# Mutating a nanobody against an ArsR family regulator

The target is a putative ArsR family transcriptional regulator from bacteria.

Target sequence: MPPQPSEPDAADLDLPRVLRALADPVRLDIVRYAHAHPGAPCSTILADVPKSTASHHWRVLREAGLLHQEPAGRQKLNHLRKAEVDTAYPGLLDAVLAGRE

Starting nanobody, numbered sequentially rather than by an antibody scheme: QVQLVESGGGLVQAGGSLRLSCAASGFTFSNYNTAWFRRAPGKEREFVAAISSRDGSTYYADSVKGRFTISRDHAKNTVSLQMNSLRPEDTAVYYCAATQFLYVDVRNPEVYEYWGQGTRVTVSA

Here is the predicted structure of the unmutated complex.
Amino acid sequence: MPPQPSEPDAADLDLPRVLRALADPVRLDIVRYAHAHPGAPCSTILADVPKSTASHHWRVLREAGLLHQEPAGRQKLNHLRKAEVDTAYPGLLDAVLAGRE
Amino acid sequence: QVQLVESGGGLVQAGGSLRLSCAASGFTFSNYNTAWFRRAPGKEREFVAAISSRDGSTYYADSVKGRFTISRDHAKNTVSLQMNSLRPEDTAVYYCAATQFLYVDVRNPEVYEYWGQGTRVTVSA
Repeated sequence: MPPQPSEPDAADLDLPRVLRALADPVRLDIVRYAHAHPGAPCSTILADVPKSTASHHWRVLREAGLLHQEPAGRQKLNHLRKAEVDTAYPGLLDAVLAGRE
Repeated sequence: QVQLVESGGGLVQAGGSLRLSCAASGFTFSNYNTAWFRRAPGKEREFVAAISSRDGSTYYADSVKGRFTISRDHAKNTVSLQMNSLRPEDTAVYYCAATQFLYVDVRNPEVYEYWGQGTRVTVSA
């Protein structure tokens, strides 16, 4: 078995893992923000959250395949992997991003 | 949609006080982080104060700590900035801003989706 990647290939997305990653108000906020602000640096997100808590949320989203983090010097830039997730699970992210009142 | 309208600006002597108000309309169930920013003539917009919708925590720029107080009135759907011990360097247009994103850096203007038109504050020597 290959090592567990920090960002799985699109072919290896796992629906239960994606759903568990989305079932958290902090991570929903991150996903919605990353969609609205492609390439947003980590310094903009989770600024007032403890470092260990922030690292956990980043890891859960990356390992579920929802987020790609691009290195940019001291920072990482965040990209929602919407096209890949939409291909695997049509309509899922659209429902999450539309939100409700 | 969210609309923000600032009021309470004006001319005041150094050492005086003003209270700015920001009224929000166009939403009923949204939790928004709210902040005040200001722009002095010829300068970039700078952070003044913010209040978190998550827990009511407040944040202040060092230049205004101890003199300015941000507060929120849920019944009126308003946010206020009490400005005491005003100085000539506080002269600026003050802007109210709001964002639906809860876990972002509230001091960073880029996270704010909605902005008021601004209210002028002039502090004479």

Every structure here is predicted, and every binding outcome is inferred from those structures rather than measured.

## CDR3 and the target surface from Val26 to Asp48

The first mutant combines L102N and N108E, and it is a much poorer predicted binder than the starting design. At the start, the backbone of binder Leu102 hydrogen-bonds to target Asp29, while binder Asn108 only grazes target Thr44. The mutant cannot be placed reliably on the target, so there are no new contacts to compare, and either mutation could be responsible.

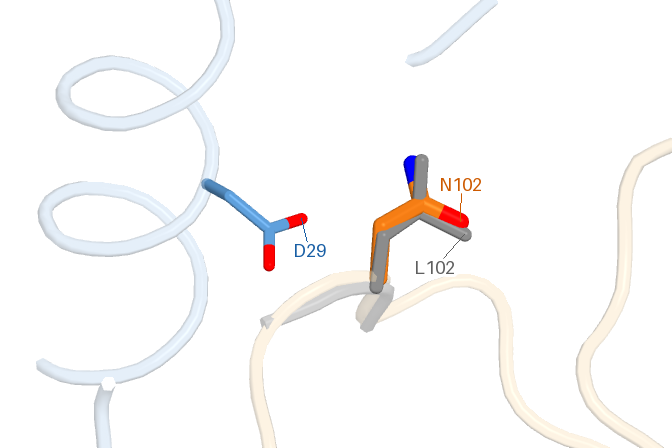
L102N beside target Asp29, with the old side chain in gray, the new one in orange and the target residue in blue. Dashes in these pictures mark polar contacts in a single prediction; some don't hold up in repeat predictions, and the text doesn't count them.

D105I with V111L is predicted to diminish binding. Binder Asp105 originally makes a backbone-to-backbone hydrogen bond with target Thr44 and rests against Ala47, and binder Val111 sits against target Tyr33. The pair removes a charge and enlarges a hydrophobic side chain. Either change might disturb the fit, but the modelled complex is too uncertain to show how.

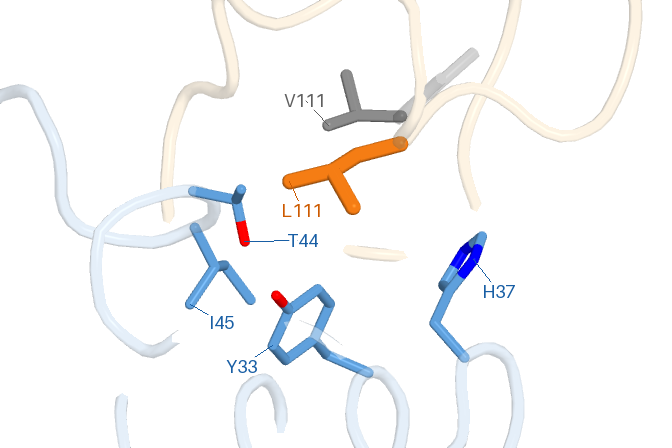
V111L with target Tyr33, His37, Thr44 and Ile45.

Combining F101G and Y103F gives a far poorer predicted binder. In the starting design, binder Phe101 lies against target Arg32, Tyr33 and His37. Binder Tyr103 covers target Val26 and Asp29, and its backbone hydrogen-bonds to Asp29 and the Leu46 backbone. Glycine removes a whole ring and makes the loop more flexible, whereas phenylalanine removes just a hydroxyl. No dependable pose emerges, and the two effects cannot be separated.

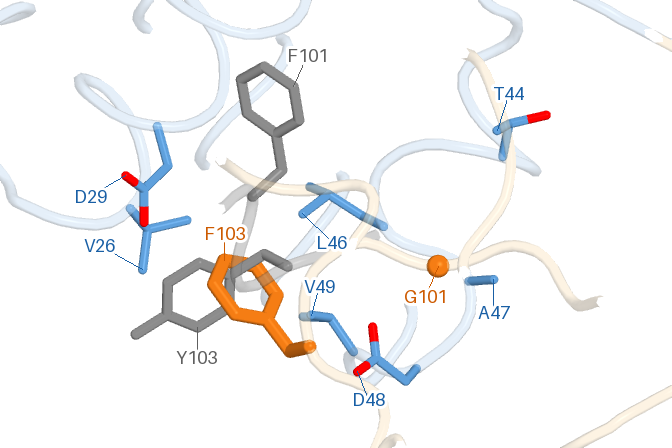
Y103F and F101G, with target residues including Val26, Asp29, Leu46 and Ala47.

F101Q on its own is predicted to diminish binding sharply. The nanobody again has no well-defined position on the target, and this time the loss belongs to one mutation. Glutamine is fairly long but flexible and polar, so the likely inference is that target Arg32 and Tyr33 favor the broad, flat face of a ring. The starting design remains the running best.

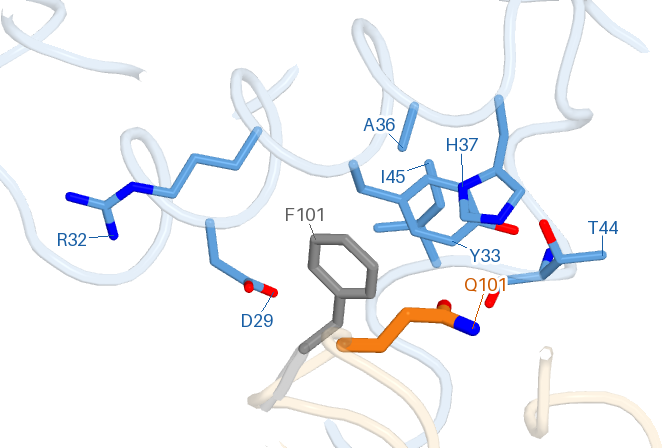
F101Q among target residues including Arg32, Tyr33 and His37.

## CDR1, CDR2 and CDR3 around target Asp48 and Arg100

The mutant carrying T34S and S52R is a better predicted binder and becomes the running best. Binder position 34, in CDR1, has no consistent target contact with either side chain. In CDR2, Ser52 has none either, but the longer, positively charged Arg52 forms a salt bridge with target Asp48.

CDR3 also settles differently. Binder Tyr103 switches its backbone partner from target Leu46 to Ala47, binder Val104 gains packing against target Ile45, and binder Asn108 now hydrogen-bonds to target Thr44. The salt bridge is a plausible source of the gain, although neither mutation is tested alone.

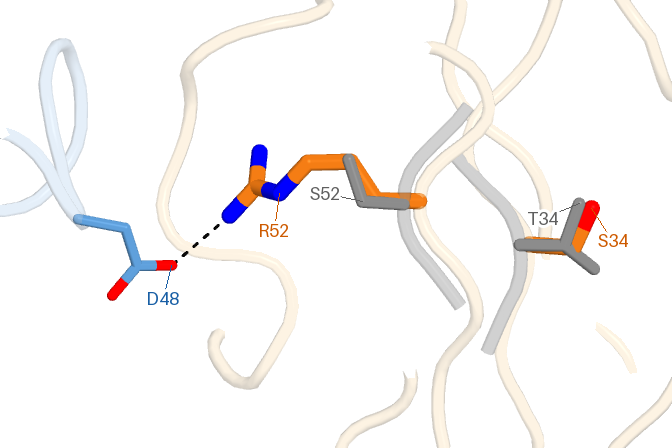
S52R and T34S, shown with target Asp48.

Q100E, made on this new background, is predicted to diminish binding. Binder Gln100 packs against target Arg100 and hydrogen-bonds to it through both backbone and side chain. Glu100 keeps only the packing. An acid next to an arginine looks attractive, but no salt bridge appears in the model, so the charge may pay a cost for losing water without getting much back.

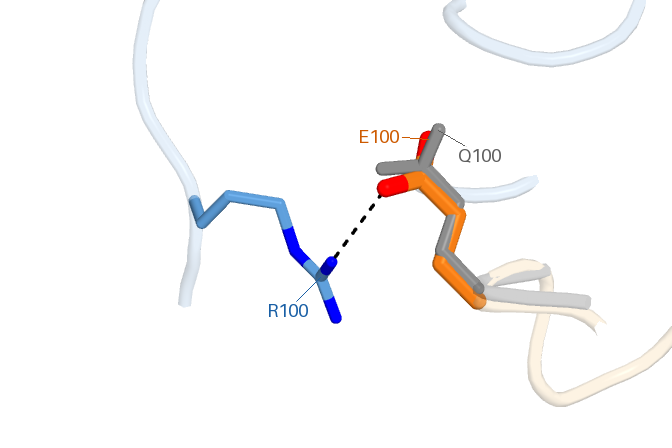
The binder's Q100E mutation next to target Arg100.

V104I together with V111I makes a poorer predicted binder. Binder Ile104 keeps valine's contacts with target Tyr33 and Ile45 and adds Asp29 and Leu46, while binder Ile111 stays on Tyr33. Elsewhere, binder Arg52 loses its salt bridge and Tyr103 loses its backbone bond to target Ala47. Binder Asp105 trades target Thr44 for Ile45 as its backbone partner and ends up near the like-charged Asp48. The extra bulk seems to shift the loop, at a cost that outweighs the added packing.

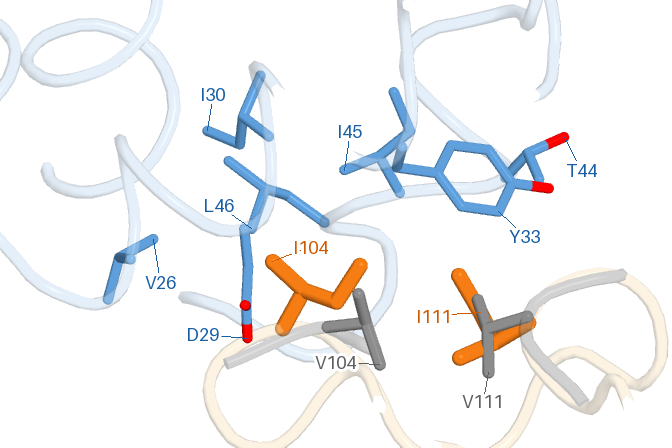
V104I and V111I, with the old binder overlaid on the new pose, near target Asp29, Tyr33, Ile45 and Leu46.

In CDR2, S53L is predicted to diminish binding. Neither serine nor leucine makes a lasting contact with the target here, so the contacts do not explain the result.

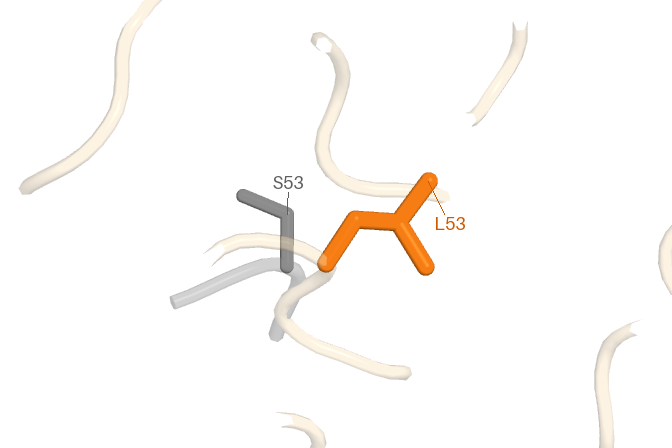
S53L, with no target residue close enough to be drawn.

## The binder loops facing target Asp29 and Thr44 to Asp48

L102N returns, now paired with N108Q, and the mutant is a much poorer predicted binder. Binder Asn102 keeps the backbone hydrogen bond to target Asp29, which needs no particular side chain. Binder Gln108, one methylene longer than asparagine, loses the hydrogen bond to target Thr44, and binder Val104 comes away from target Ile45. Amide reach may matter at 108, but both mutants containing L102N fare badly, so that mutation is also a suspect.

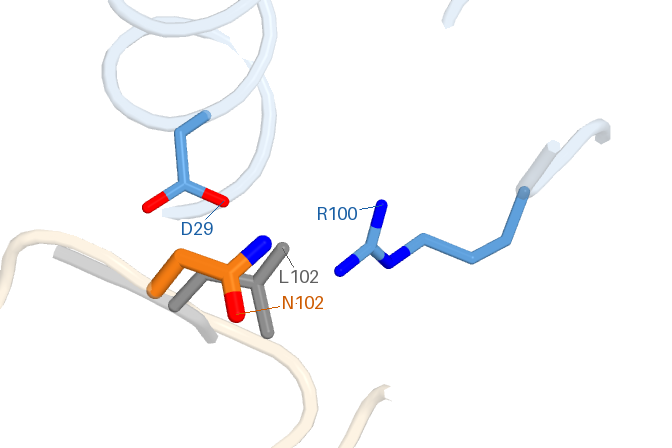
L102N with target Asp29 and Arg100.

D105N swaps an acid for an amide of nearly the same shape, and it is predicted to diminish binding greatly. Locally, little looks amiss: binder Asn105 retains the backbone bond with target Thr44, packs against Thr44 and Ala47, and adds a hydrogen bond to the Ser43 backbone. However, binder Tyr103 loses its backbone bond with target Ala47 while picking up Pro25, and binder Val104 loses target Ile45. The carboxylate may help hold CDR3 in a shape that suits these neighbors.

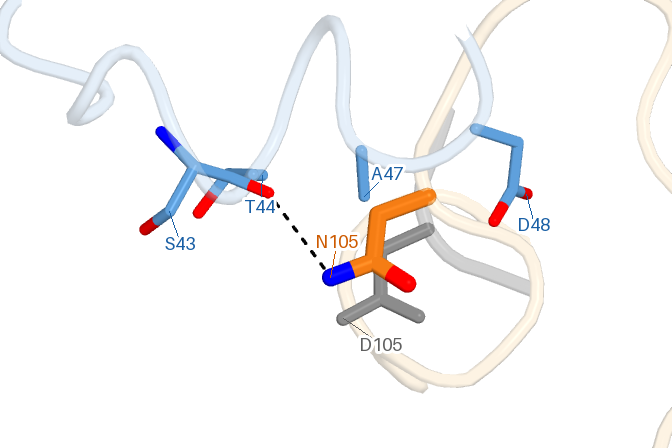
D105N beside target Ser43, Thr44, Ala47 and Asp48.

D55G yields a better predicted binder and joins T34S and S52R in the running best. Binder position 55 has no stable target contact before or after, but binder Tyr59 now leans against target Asp48. The effect is probably indirect. Glycine may let CDR2 turn more easily, or removing a negative charge may ease the loop's approach to an acidic target residue.

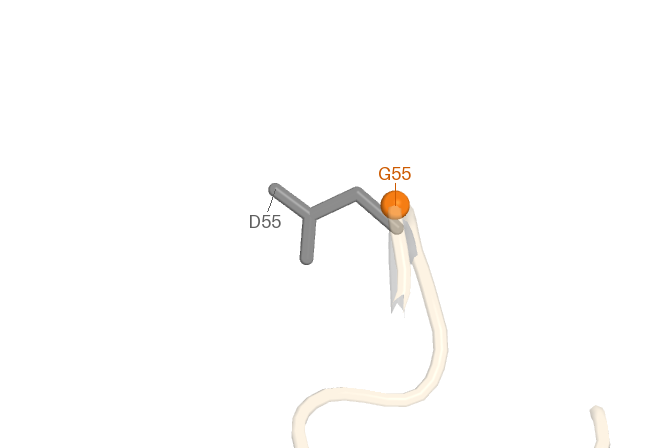
D55G, with no target residue near enough to appear.

R52G with N108Y is predicted to diminish binding by a wide margin. Glycine abolishes the salt bridge from binder position 52 to target Asp48, and binder Tyr108 rests against target Thr44 without asparagine's hydrogen bond. Binder Arg107 also loses its own salt bridge to Asp48, binder Val104 leaves target Ile45, and the Tyr103 backbone goes back from target Ala47 to Leu46. This undoes the arrangement that came with T34S and S52R, though each mutation's share is unknown.

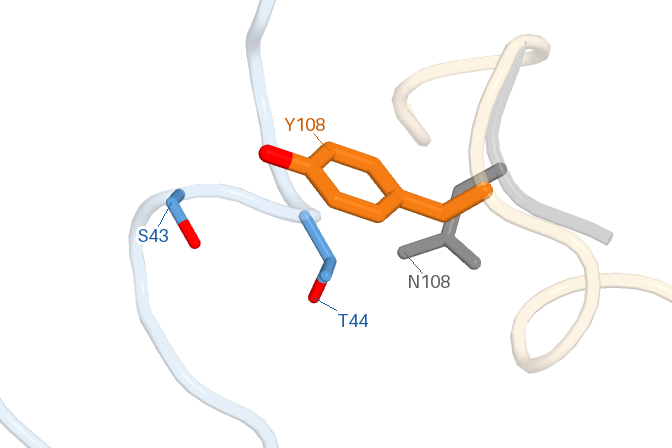
N108Y beside target Ser43 and Thr44.

## Target Arg100 and Glu101

With F29S and Q100L, the nanobody is a better predicted binder, and both mutations are carried into the running best. Binder position 29 has no persistent target contact either way. Binder Leu100 packs against target Arg100 as glutamine does, but lacks its backbone hydrogen bond.

That bond is apparently dispensable, so lost hydrogen bonding is probably not the whole story for Q100E. Leucine may suit the aliphatic stem of arginine better than glutamate does. The gain could also come indirectly from F29S.

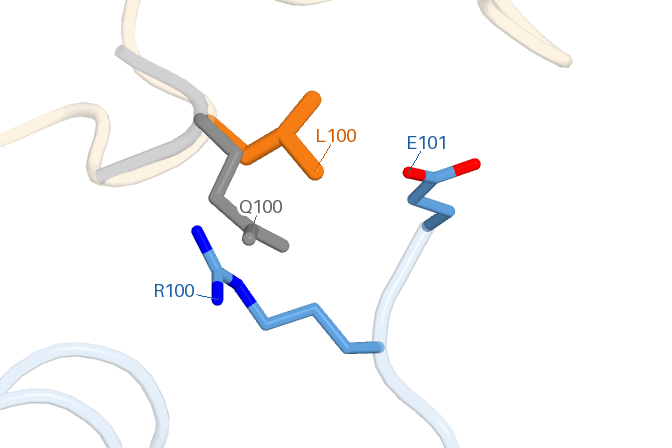
The binder's Q100L mutation with target Arg100 and Glu101.

## Along CDR3, from target Asp48 to Tyr33

D105S is a far poorer predicted binder than the updated running best. Binder Asp105 pairs with the target Thr44 backbone and packs against Thr44 and Ala47, whereas Ser105 pairs with the Ile45 backbone. Binder Val106 gains a backbone hydrogen bond to target Asp48, but binder Tyr59 loses that residue. Binder Tyr103 also loses its bond to target Ala47, and Val104 its packing against target Tyr33. Since asparagine and serine both unsettle the surrounding contacts, aspartate looks important for keeping the loop aligned.

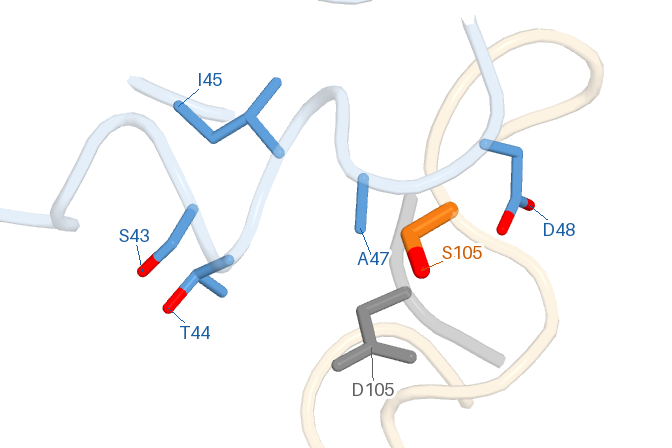
D105S with target Ser43, Thr44, Ile45, Ala47 and Asp48.

Y59F plus Y103H is predicted to diminish binding strongly. Without its hydroxyl, binder Phe59 hardly reaches target Asp48. Binder His103 still covers target Val26 and Asp29 and keeps the backbone bond to Asp29, but not the one to Ala47. Binder Val104 loses target Tyr33 and Ile45, and binder Arg107 loses its salt bridge. A smaller, more polar ring at 103 may seat the loop less well, although Y59F could contribute.

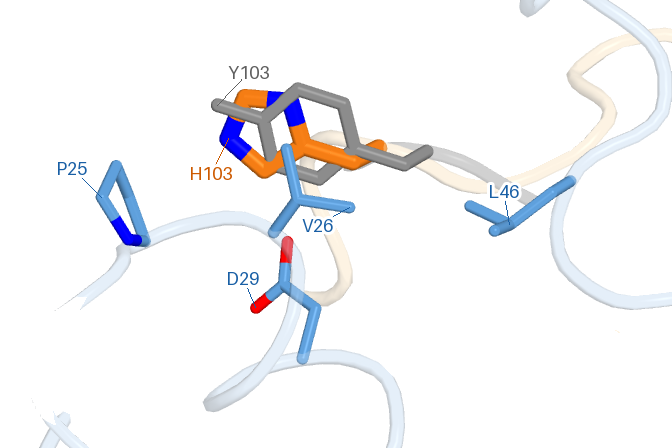
Y103H against target Pro25, Val26, Asp29 and Leu46.

V111T replaces a methyl group with a hydroxyl, and the result is a much poorer predicted binder. Binder Thr111 still touches target Tyr33. However, binder Asp105 comes off target Ala47, Arg107 loses its salt bridge to target Asp48, and Asn108 loses its hydrogen bond to target Thr44. New hydrogen bonds from binder Thr28 to target Glu101 and from binder Tyr59 to Asp48 do not compensate. The site seems to prefer a nonpolar side chain, even when size is preserved.

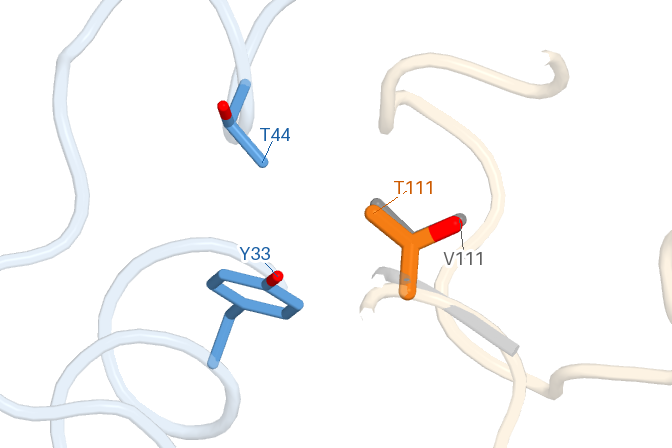
V111T beside target Tyr33 and Thr44.

The combination of L102V and R107L is predicted to diminish binding. Binder Val102 preserves the backbone bond to target Asp29, while binder Leu107 gives up the salt bridge to target Asp48 and finds no regular partner. Asp48 gains packing from binder Arg52 and a backbone bond with Tyr103, but loses its contact with Tyr59. The missing positive charge is a reasonable explanation, though an effect of the branched valine cannot be excluded.

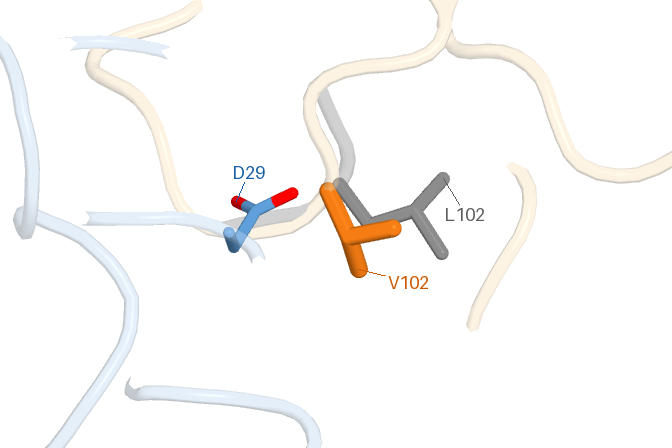
L102V next to target Asp29.

F101S with E110R produces a far poorer predicted binder. In the running best, binder Phe101 lies against target Arg32, Tyr33 and Arg100, and binder Glu110 only brushes target Tyr33 and His37. The mutant has no trustworthy bound pose. Given F101Q, losing the ring may be enough to account for this, and the effect of the charge reversal remains unknown.

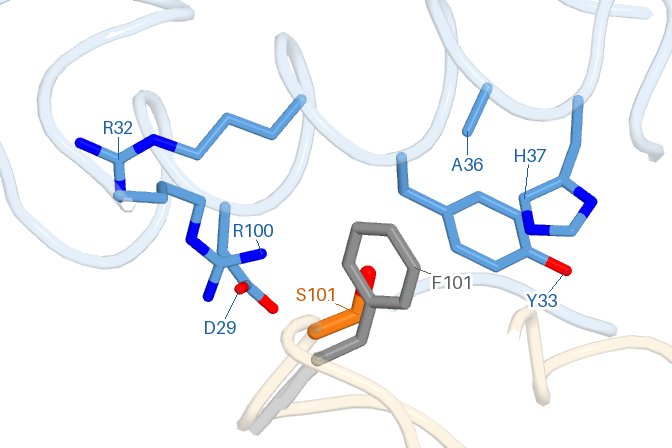
F101S among target residues including Arg32, Tyr33, His37 and Arg100.

## The whole interface

The overall best design carries F29S, T34S, S52R, D55G and Q100L. It is a far better predicted binder than the starting nanobody, and its interface is modelled with confidence.

Final sequence: QVQLVESGGGLVQAGGSLRLSCAASGFTSSNYNSAWFRRAPGKEREFVAAIRSRGGSTYYADSVKGRFTISRDHAKNTVSLQMNSLRPEDTAVYYCAATLFLYVDVRNPEVYEYWGQGTRVTVSA

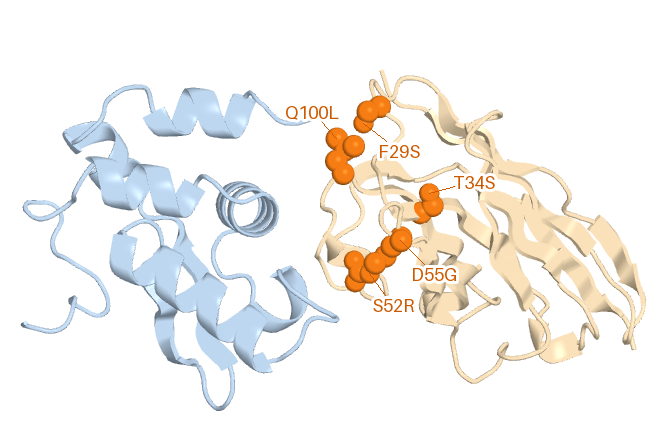
The final complex, with the target in pale blue, the binder in pale orange and the side chains that differ from the start as orange spheres.

The predictions favor a CDR3 that lays aromatic and compact nonpolar side chains against the target's helical surface. Binder Phe101 covers target Arg32, Tyr33 and Arg100, and binder Tyr103 covers target Val26 and Asp29. Binder Val104 and Val111 both meet target Tyr33, with Val104 also reaching Ile45. Backbone hydrogen bonds from binder positions 102, 103 and 105 align the loop with target Asp29, Ala47 and Thr44. Aspartate is the preferred residue at 105, and Asn108 adds a hydrogen bond to target Thr44.

Around that core, the models favor positive charge at target Asp48, supplied by binder Arg52 and Arg107, with Tyr59 alongside and glycine at binder position 55. At the target's C-terminal end, Arg100 takes packing from binder Leu100 and a salt bridge from binder Glu113, while Glu101 hydrogen-bonds with binder Thr28.

The predictions argue against removing the binder's ring at 101, replacing Asp105, making 111 polar, or placing glutamate at 100 or leucine at 53. On the weaker evidence of paired mutations, they also disfavor enlarging the valines at 104 and 111, removing either arginine that meets Asp48, and changing Leu102, Tyr103 or Asn108. Even conservative swaps in the middle of CDR3 tend to disturb neighboring contacts, so the predictions favor keeping that stretch intact and making changes around it.